# Editing a nanobody against a gamma-glutamylcyclotransferase family protein

The target is a gamma-glutamylcyclotransferase family protein from Bacillaceae, or possibly one domain of it.

Target sequence: MKLFVYGTLMTGEGNHFFLTKARRLADRARVKGDLYDTGFGYPALVRGDGDVWGELYEVTSELLPAIDELEGFRAGRNWNLYYRTTTDVITNFGLQKALVYYYNKPVQSGNKIYSGDWKARS

Starting nanobody, numbered sequentially rather than by an antibody scheme: EVQLQESGGGLVQAGGSLRLSCAASGSSVKDAILGWYRQAPGKQREVVAVIFSLGLTIYVDSVKGRFTISRDNAKNTVYLQMNSLKPEDTAVYYCNVRSRMLGGLNEWGKGTLVTVSS

A model of the two together, with the target as the first chain:
Amino acid sequence: MKLFVYGTLMTGEGNHFFLTKARRLADRARVKGDLYDTGFGYPALVRGDGDVWGELYEVTSELLPAIDELEGFRAGRNWNLYYRTTTDVITNFGLQKALVYYYNKPVQSGNKIYSGDWKARS
Amino acid sequence: EVQLQESGGGLVQAGGSLRLSCAASGSSVKDAILGWYRQAPGKQREVVAVIFSLGLTIYVDSVKGRFTISRDNAKNTVYLQMNSLKPEDTAVYYCNVRSRMLGGLNEWGKGTLVTVSS
Repeated sequence: MKLFVYGTLMTGEGNHFFLTKARRLADRARVKGDLYDTGFGYPALVRGDGDVWGELYEVTSELLPAIDELEGFRAGRNWNLYYRTTTDVITNFGLQKALVYYYNKPVQSGNKIYSGDWKARS
Repeated sequence: EVQLQESGGGLVQAGGSLRLSCAASGSSVKDAILGWYRQAPGKQREVVAVIFSLGLTIYVDSVKGRFTISRDNAKNTVYLQMNSLKPEDTAVYYCNVRSRMLGGLNEWGKGTLVTVSS
């Protein structure tokens, strides 16, 4: 399964350890959407017309529930902090379908990361 | 609110074993991610092992095959069994509990010192 990551799971970020056994398919990829700082040490991806930069991984069915737990998502719950869905990911080797986590709380316009890149959040 | 208390640290010779325990109080941790981290003098805190609520474990390569993380949800406790200890395992060991599902839970214990002599 393909997973697009744009926050704390990226190379050099605090949760990257959880992906050390996953194969990295793209060092730099993007999705359509808008990126915000939540203020809690992790970003929020929401629907939008911007570009959000990240990395693309191949993850196993055994690892995916662990990543869900880390992101605060459980299938069948009435409410989750993030929701996992499939999106189009733009890579240097073409368009790829991948899983991504969208934030499920309101965001504040003053917390927008205009670069679309969590590593360039200032 | 969750409070964490580590125990089981001490002085041990290289090749020896220790078992660390971390008891949680205040709330159940059965649905949380539990972990052990360590900080050697002059270094940043690093992950050692993590156990997810459904039982998946992940280890840093330097301890794989020597250390085993486990949890006992009935005792609200996480363990680290450390075998074949080396001097480079000397550090303060911290337990951690986290979950984004419960308002961003992220709590640390106060740490327990492990010293491995050559």

All structures and binding effects here are computed, not measured, and may be mistaken.

## CDR3 and the CDR2 face

The first variant carries R98->Y in the binder's CDR3 and is predicted to stabilize the complex. Arginine hydrogen-bonds to target N15 and lies against F18, whereas tyrosine rests on target L70. Binder M101 also picks up target W79, N80 and L81, while binder L56 slips away from target L63. A ring against leucine, together with the wider loop contact, may outweigh the lost hydrogen bond. This variant becomes the baseline, the design on which further edits are made and judged.

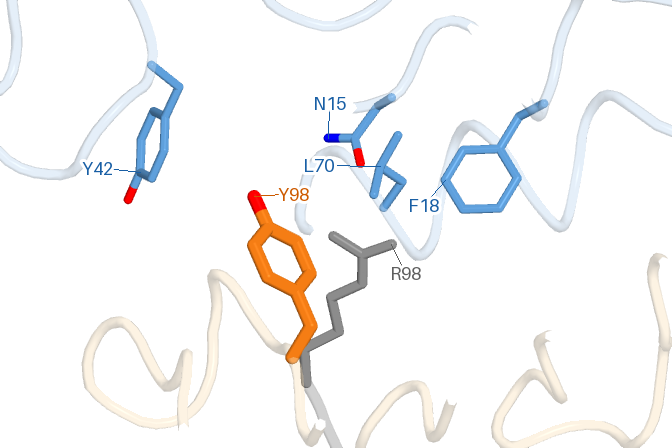
R98->Y, with the old side chain in gray, the new one in orange and target N15, F18, Y42 and L70 in blue. Throughout, dashed lines are the polar contacts of just the one model drawn; the discussion ignores those that don't recur across predictions.

Pairing F52->K with I58->A in CDR2 gives a large predicted loss. In the baseline, binder F52 lies against target F18, A66 and E69, and binder I58 against target F17 and F18. The variant yields no reliable bound structure, so its contacts are unknown. Adding a charge and removing bulk on this mostly nonpolar helical surface could each be costly. Neither edit is kept.

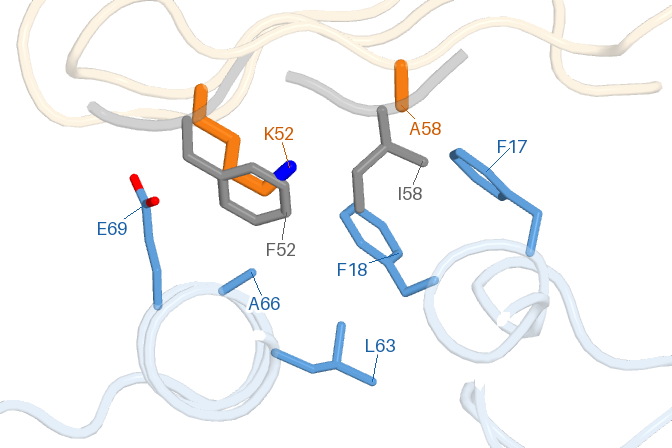
F52->K and I58->A, with target F17, F18, L63, A66 and E69.

With I58->T and Y98->I, computed binding goes down sharply. Threonine only grazes target F17, and isoleucine hardly reaches target N15 and L70. Binder M101 also loses target N80 and L81. Both new side chains seem to cover too little of the target, though their effects cannot be separated, and the baseline stands.

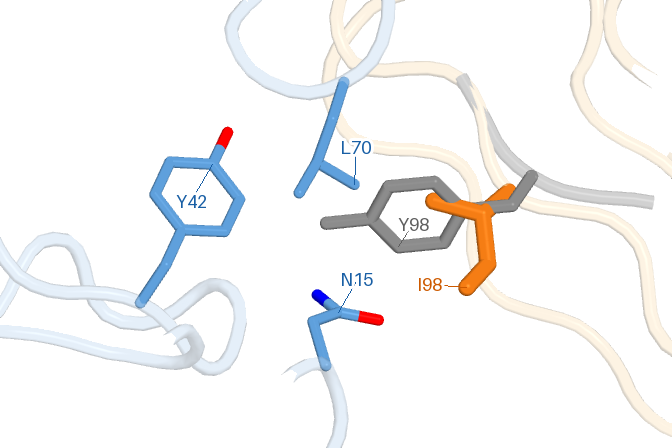
Y98->I, with target N15, Y42 and L70.

The combination of F52->M and I58->F is expected to enhance affinity. Methionine keeps the contacts with target F18, A66 and E69. Phenylalanine at 58 retains target F17 and F18 and extends to L63 and A66, although binder V50 loses target F18. The larger ring plausibly helps by bridging two nonpolar helical patches, but this variant alone cannot assign the credit. Both edits enter the baseline.

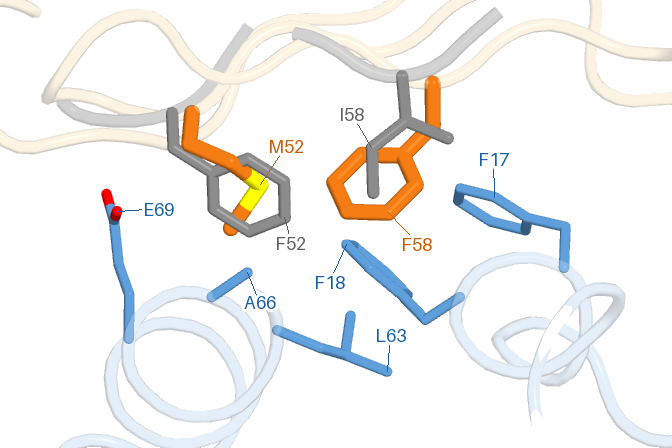
F52->M and I58->F, with target F17, F18, L63, A66 and E69.

## CDR3 around target Y42 and E71

G104->Y in CDR3 leaves predicted affinity about where it was. Glycine has no consistent partner, while tyrosine meets target F40 and Y42 and hydrogen-bonds to the F40 backbone. Binder M101 also reaches target R74. The contacts do not explain why these additions bring no benefit, and glycine stays.

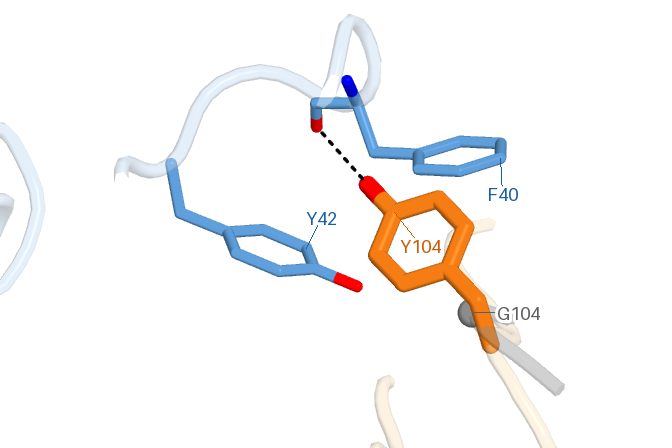
G104->Y, with target F40 and Y42.

R100->Y, also in CDR3, is predicted to destabilize the complex severely. Arginine forms a salt bridge with target E71, hydrogen-bonds to T8 and the L70 backbone, and lies along Y42, E71 and L81. Tyrosine instead sits by target E69, G72 and R77, with a hydrogen bond to R77. A rigid, neutral ring appears unable to replace a flexible cation at this acidic site, so arginine remains.

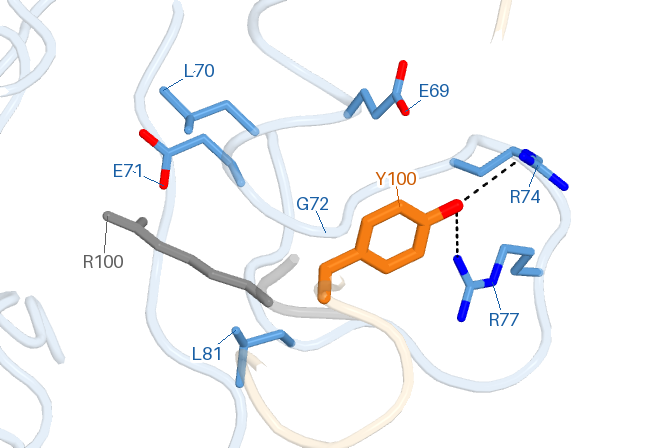
R100->Y, with target E69, L70, E71, G72, R77 and L81.

When I33->Y in CDR1 accompanies R100->V, predicted affinity falls steeply. Position 33 keeps target L70 but trades E69 for F18 and a hydrogen bond to N15. Valine still touches target Y42, E71 and L81, yet makes none of arginine's polar bonds. Elsewhere, binder L56 gains target A66, binder F58 loses target F17, and binder M101 loses target R77. The missing salt bridge is a likely cause, though the bulkier residue at 33 may contribute. Both edits are dropped.

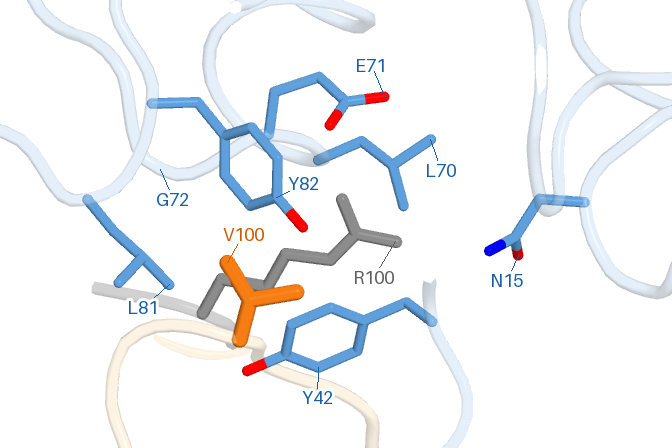
R100->V, with target Y42, L70, E71 and L81.

S53->V in CDR2 together with R100->K leaves computed binding essentially unchanged. Valine loses serine's side-chain hydrogen bond to target E69 but keeps the one from its backbone. Binder L54 adds contact and a backbone hydrogen bond to that glutamate, while binder F58 loses target F17. Lysine gives up the hydrogen bonds to target T8 and L70, adds contact with Y82 and preserves the E71 salt bridge. This suggests that charge at 100 matters more than arginine's particular hydrogen bonds. The baseline is retained.

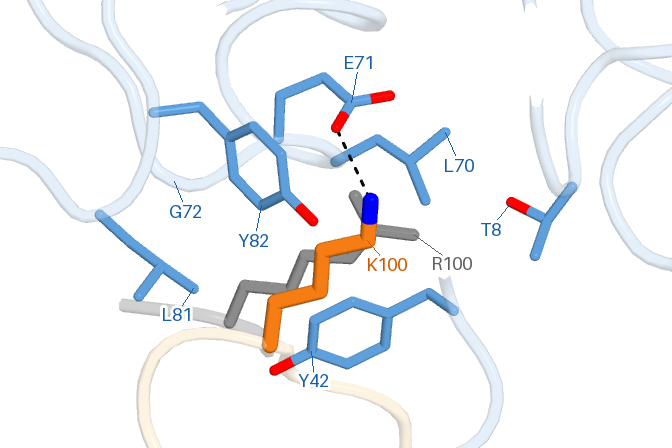
R100->K, with target T8, Y42, L70, E71, L81 and Y82.

## The target's W79 loop and E69 helix

The next variant combines L56->M in CDR2 with M101->Q in CDR3, for a predicted gain. Position 56 only brushes the target near E62 and A66 with either residue. At 101, methionine lies against target G72 and R77, whereas glutamine contacts R77 and W79 and hydrogen-bonds to the backbone of W79 and L81. Binder R100 meanwhile loses its hydrogen bond to target L70 and its contact with L81.

An amide can both donate and accept hydrogen bonds, which suits an exposed loop backbone. That makes glutamine a plausible source of the gain, although the edits are not tested separately. Both join the baseline.

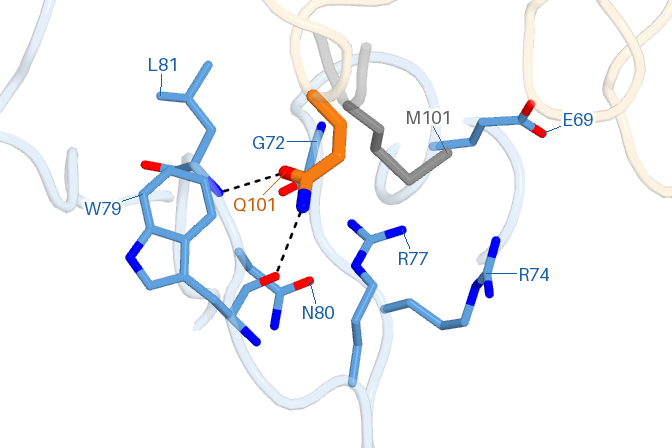
M101->Q, with target G72, R77, W79, N80 and L81.

D31->S in CDR1 plus S53->R has little effect on predicted affinity. Position 31 skims target E69 before and after. Arginine at 53 keeps the backbone hydrogen bond to target E69, loses the side-chain one and brings its charge close to the similarly charged target R74. Position 53 may tolerate such different residues because its backbone supplies a bond regardless. Neither edit is carried forward.

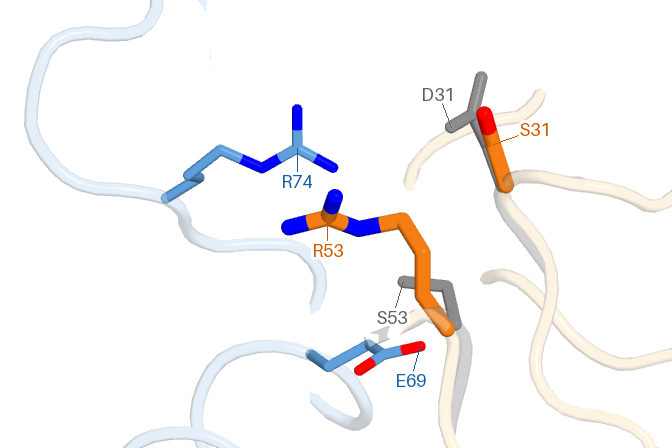
S53->R and D31->S, with target E69 and R74.

M52->F restores the starting residue, and computed binding holds steady. Both side chains meet target F18, A66 and E69, and binder V50 regains target F18. Since the two look interchangeable here, the earlier gain from editing 52 and 58 together probably came from I58->F. Methionine stays in the baseline.

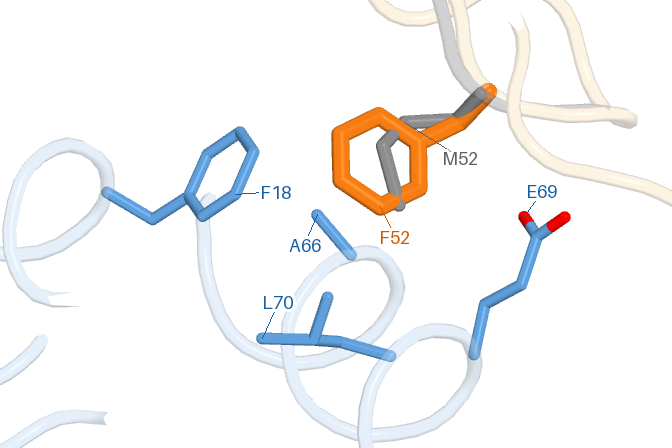
M52->F, with target F18, A66, E69 and L70.

## The E71 site and the helical surface under CDR2

R100->L is expected to reduce affinity. Leucine keeps contact with target Y42 and E71 and adds L81 and Y82, and binder Q101 gains a hydrogen bond to target R77. However, the salt bridge to target E71 and the hydrogen bond to T8 disappear. Extra nonpolar contact apparently cannot pay for them, and the edit is set aside.

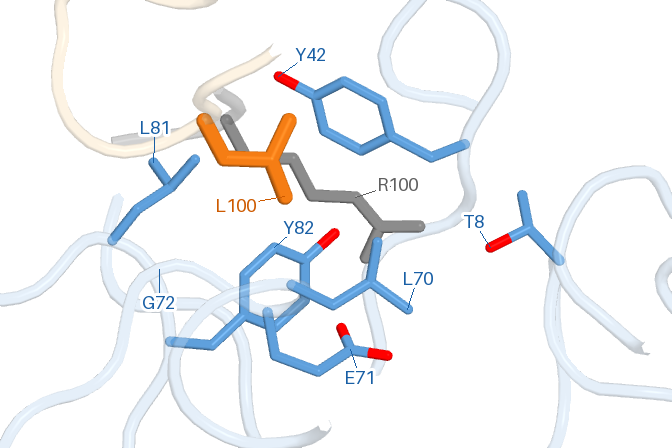
R100->L, with target T8, Y42, E71, L81 and Y82.

M52->L brings neither a predicted gain nor a loss. Leucine covers target F18, A66 and E69 just as methionine and phenylalanine do, so the site seems to accept sizeable hydrophobic side chains of several shapes. The baseline keeps methionine.

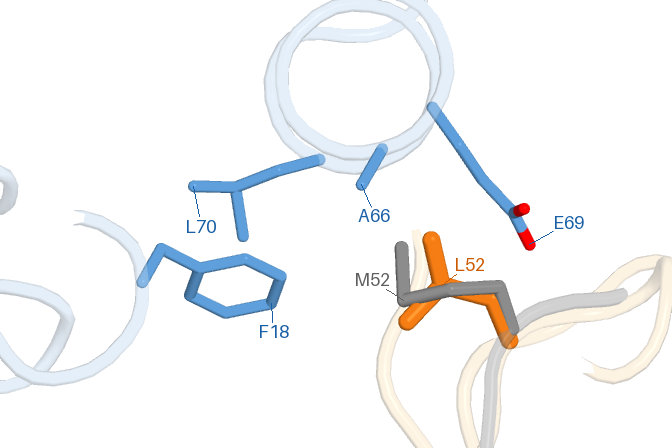
M52->L, with target F18, A66, E69 and L70.

Together, F58->D and Y98->R are predicted to destabilize the complex greatly. Aspartate forms a salt bridge with target K21 and still touches F17, but abandons F18, L63 and A66. Arginine at 98 recovers its hydrogen bond to target N15 at the expense of the L70 contact. Binder V50 gains target F18, and binder Q101 hydrogen-bonds to target R77. The new polar bonds seem a poor exchange for two aromatic rings on nonpolar surface, though each edit's share is unknown. Both are discarded.

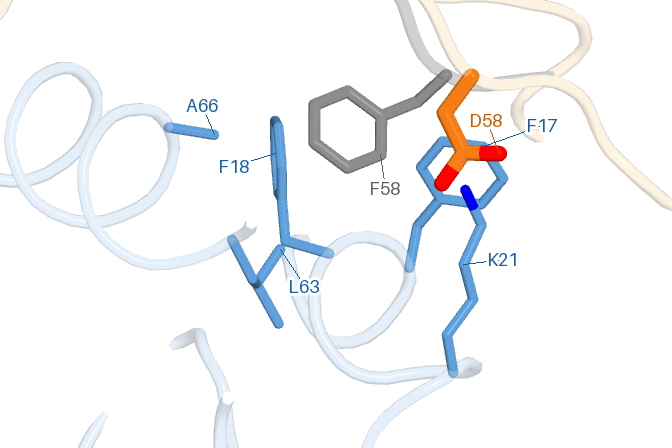
F58->D, with target F17, F18, K21, L63 and A66.

With L54->M in CDR2, computed binding stays about level. Leucine only grazes target E69, while methionine settles against target P65 and A66. The added contact brings no evident benefit, for reasons the structure leaves open, and leucine is retained.

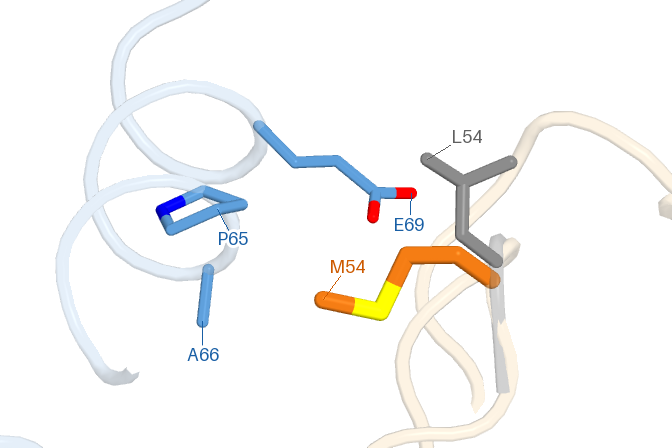
L54->M, with target P65, A66 and E69.

R100->Y, now made on the baseline containing M56 and Q101, produces a large predicted loss. Tyrosine touches only target G72, giving up T8, Y42 and the E71 salt bridge. Binder Q101 also loses its contact with target W79 and its hydrogen bonds to the W79 and L81 backbone. The ring may disturb the neighboring part of CDR3 as well as removing the charge, which would explain why it costs more than leucine. Arginine stays.

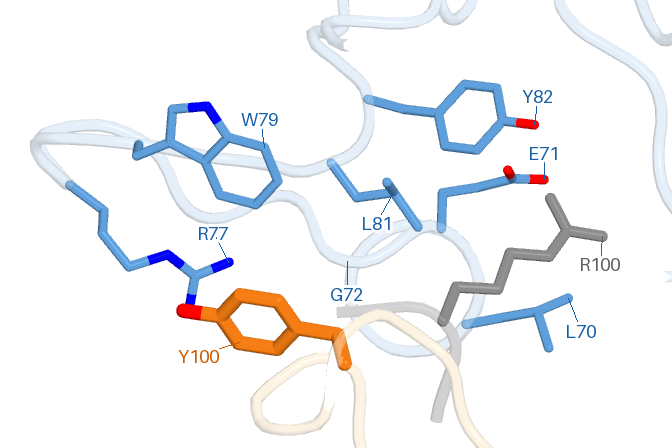
R100->Y, with target E71, G72, R77, W79 and L81.

After M56->R, predicted affinity is much the same. Methionine lightly brushes target E62, L63 and A66, whereas arginine rests on L63 and hydrogen-bonds to the E62 backbone. This position may be too peripheral for such contacts to matter, and the edit is not adopted.

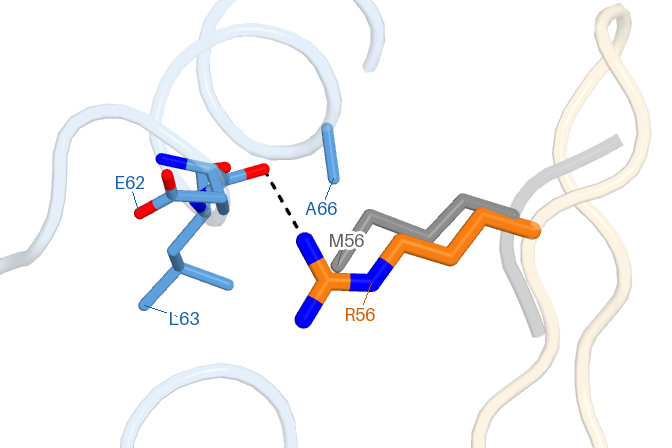
M56->R, with target E62, L63 and A66.

## The whole interface

The best design overall carries F52->M, L56->M, I58->F, R98->Y and M101->Q. Its predicted affinity is far above that of the starting nanobody, and its interface is modelled with confidence.

Final sequence: EVQLQESGGGLVQAGGSLRLSCAASGSSVKDAILGWYRQAPGKQREVVAVIMSLGMTFYVDSVKGRFTISRDNAKNTVYLQMNSLKPEDTAVYYCNVYSRQLGGLNEWGKGTLVTVSS

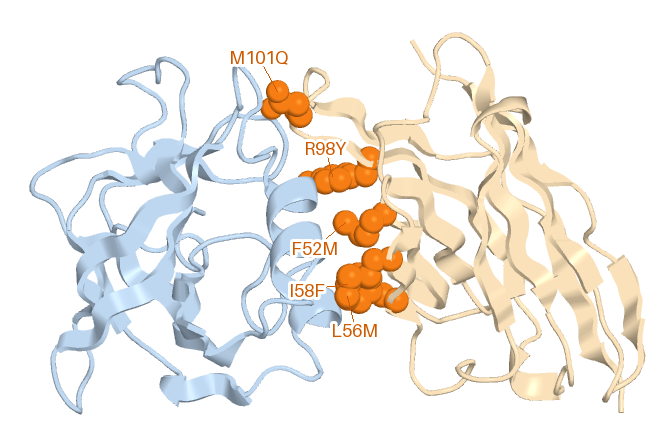
The final complex, with the target in pale blue, the binder in pale orange and the side chains that differ from the start as orange spheres.

Against the target's helical surface of F17, F18, L63, A66 and L70, the predictions favor hydrophobic coverage. In the binder, that means phenylalanine at 58, tyrosine at 98, and methionine, leucine or phenylalanine at 52, supported by I33 and framework V47 and V50. Paired edits that put smaller or charged residues at 52, 58 or 98 all bring large predicted losses.

In CDR3, the predictions favor a long, positive side chain at 100 to pair with target E71. Arginine serves, and lysine appears tolerated in the one paired variant that contains it. At 101 they lean toward glutamine, whose amide reaches the backbone of target W79 and L81.

Binder 53 holds target E69 through its backbone with every residue tried, and extra contacts at 54, 56 and 104 add little computed binding on their own. What the predictions most discourage is thinning the hydrophobic cover or replacing the charge at 100 with a neutral side chain, especially tyrosine.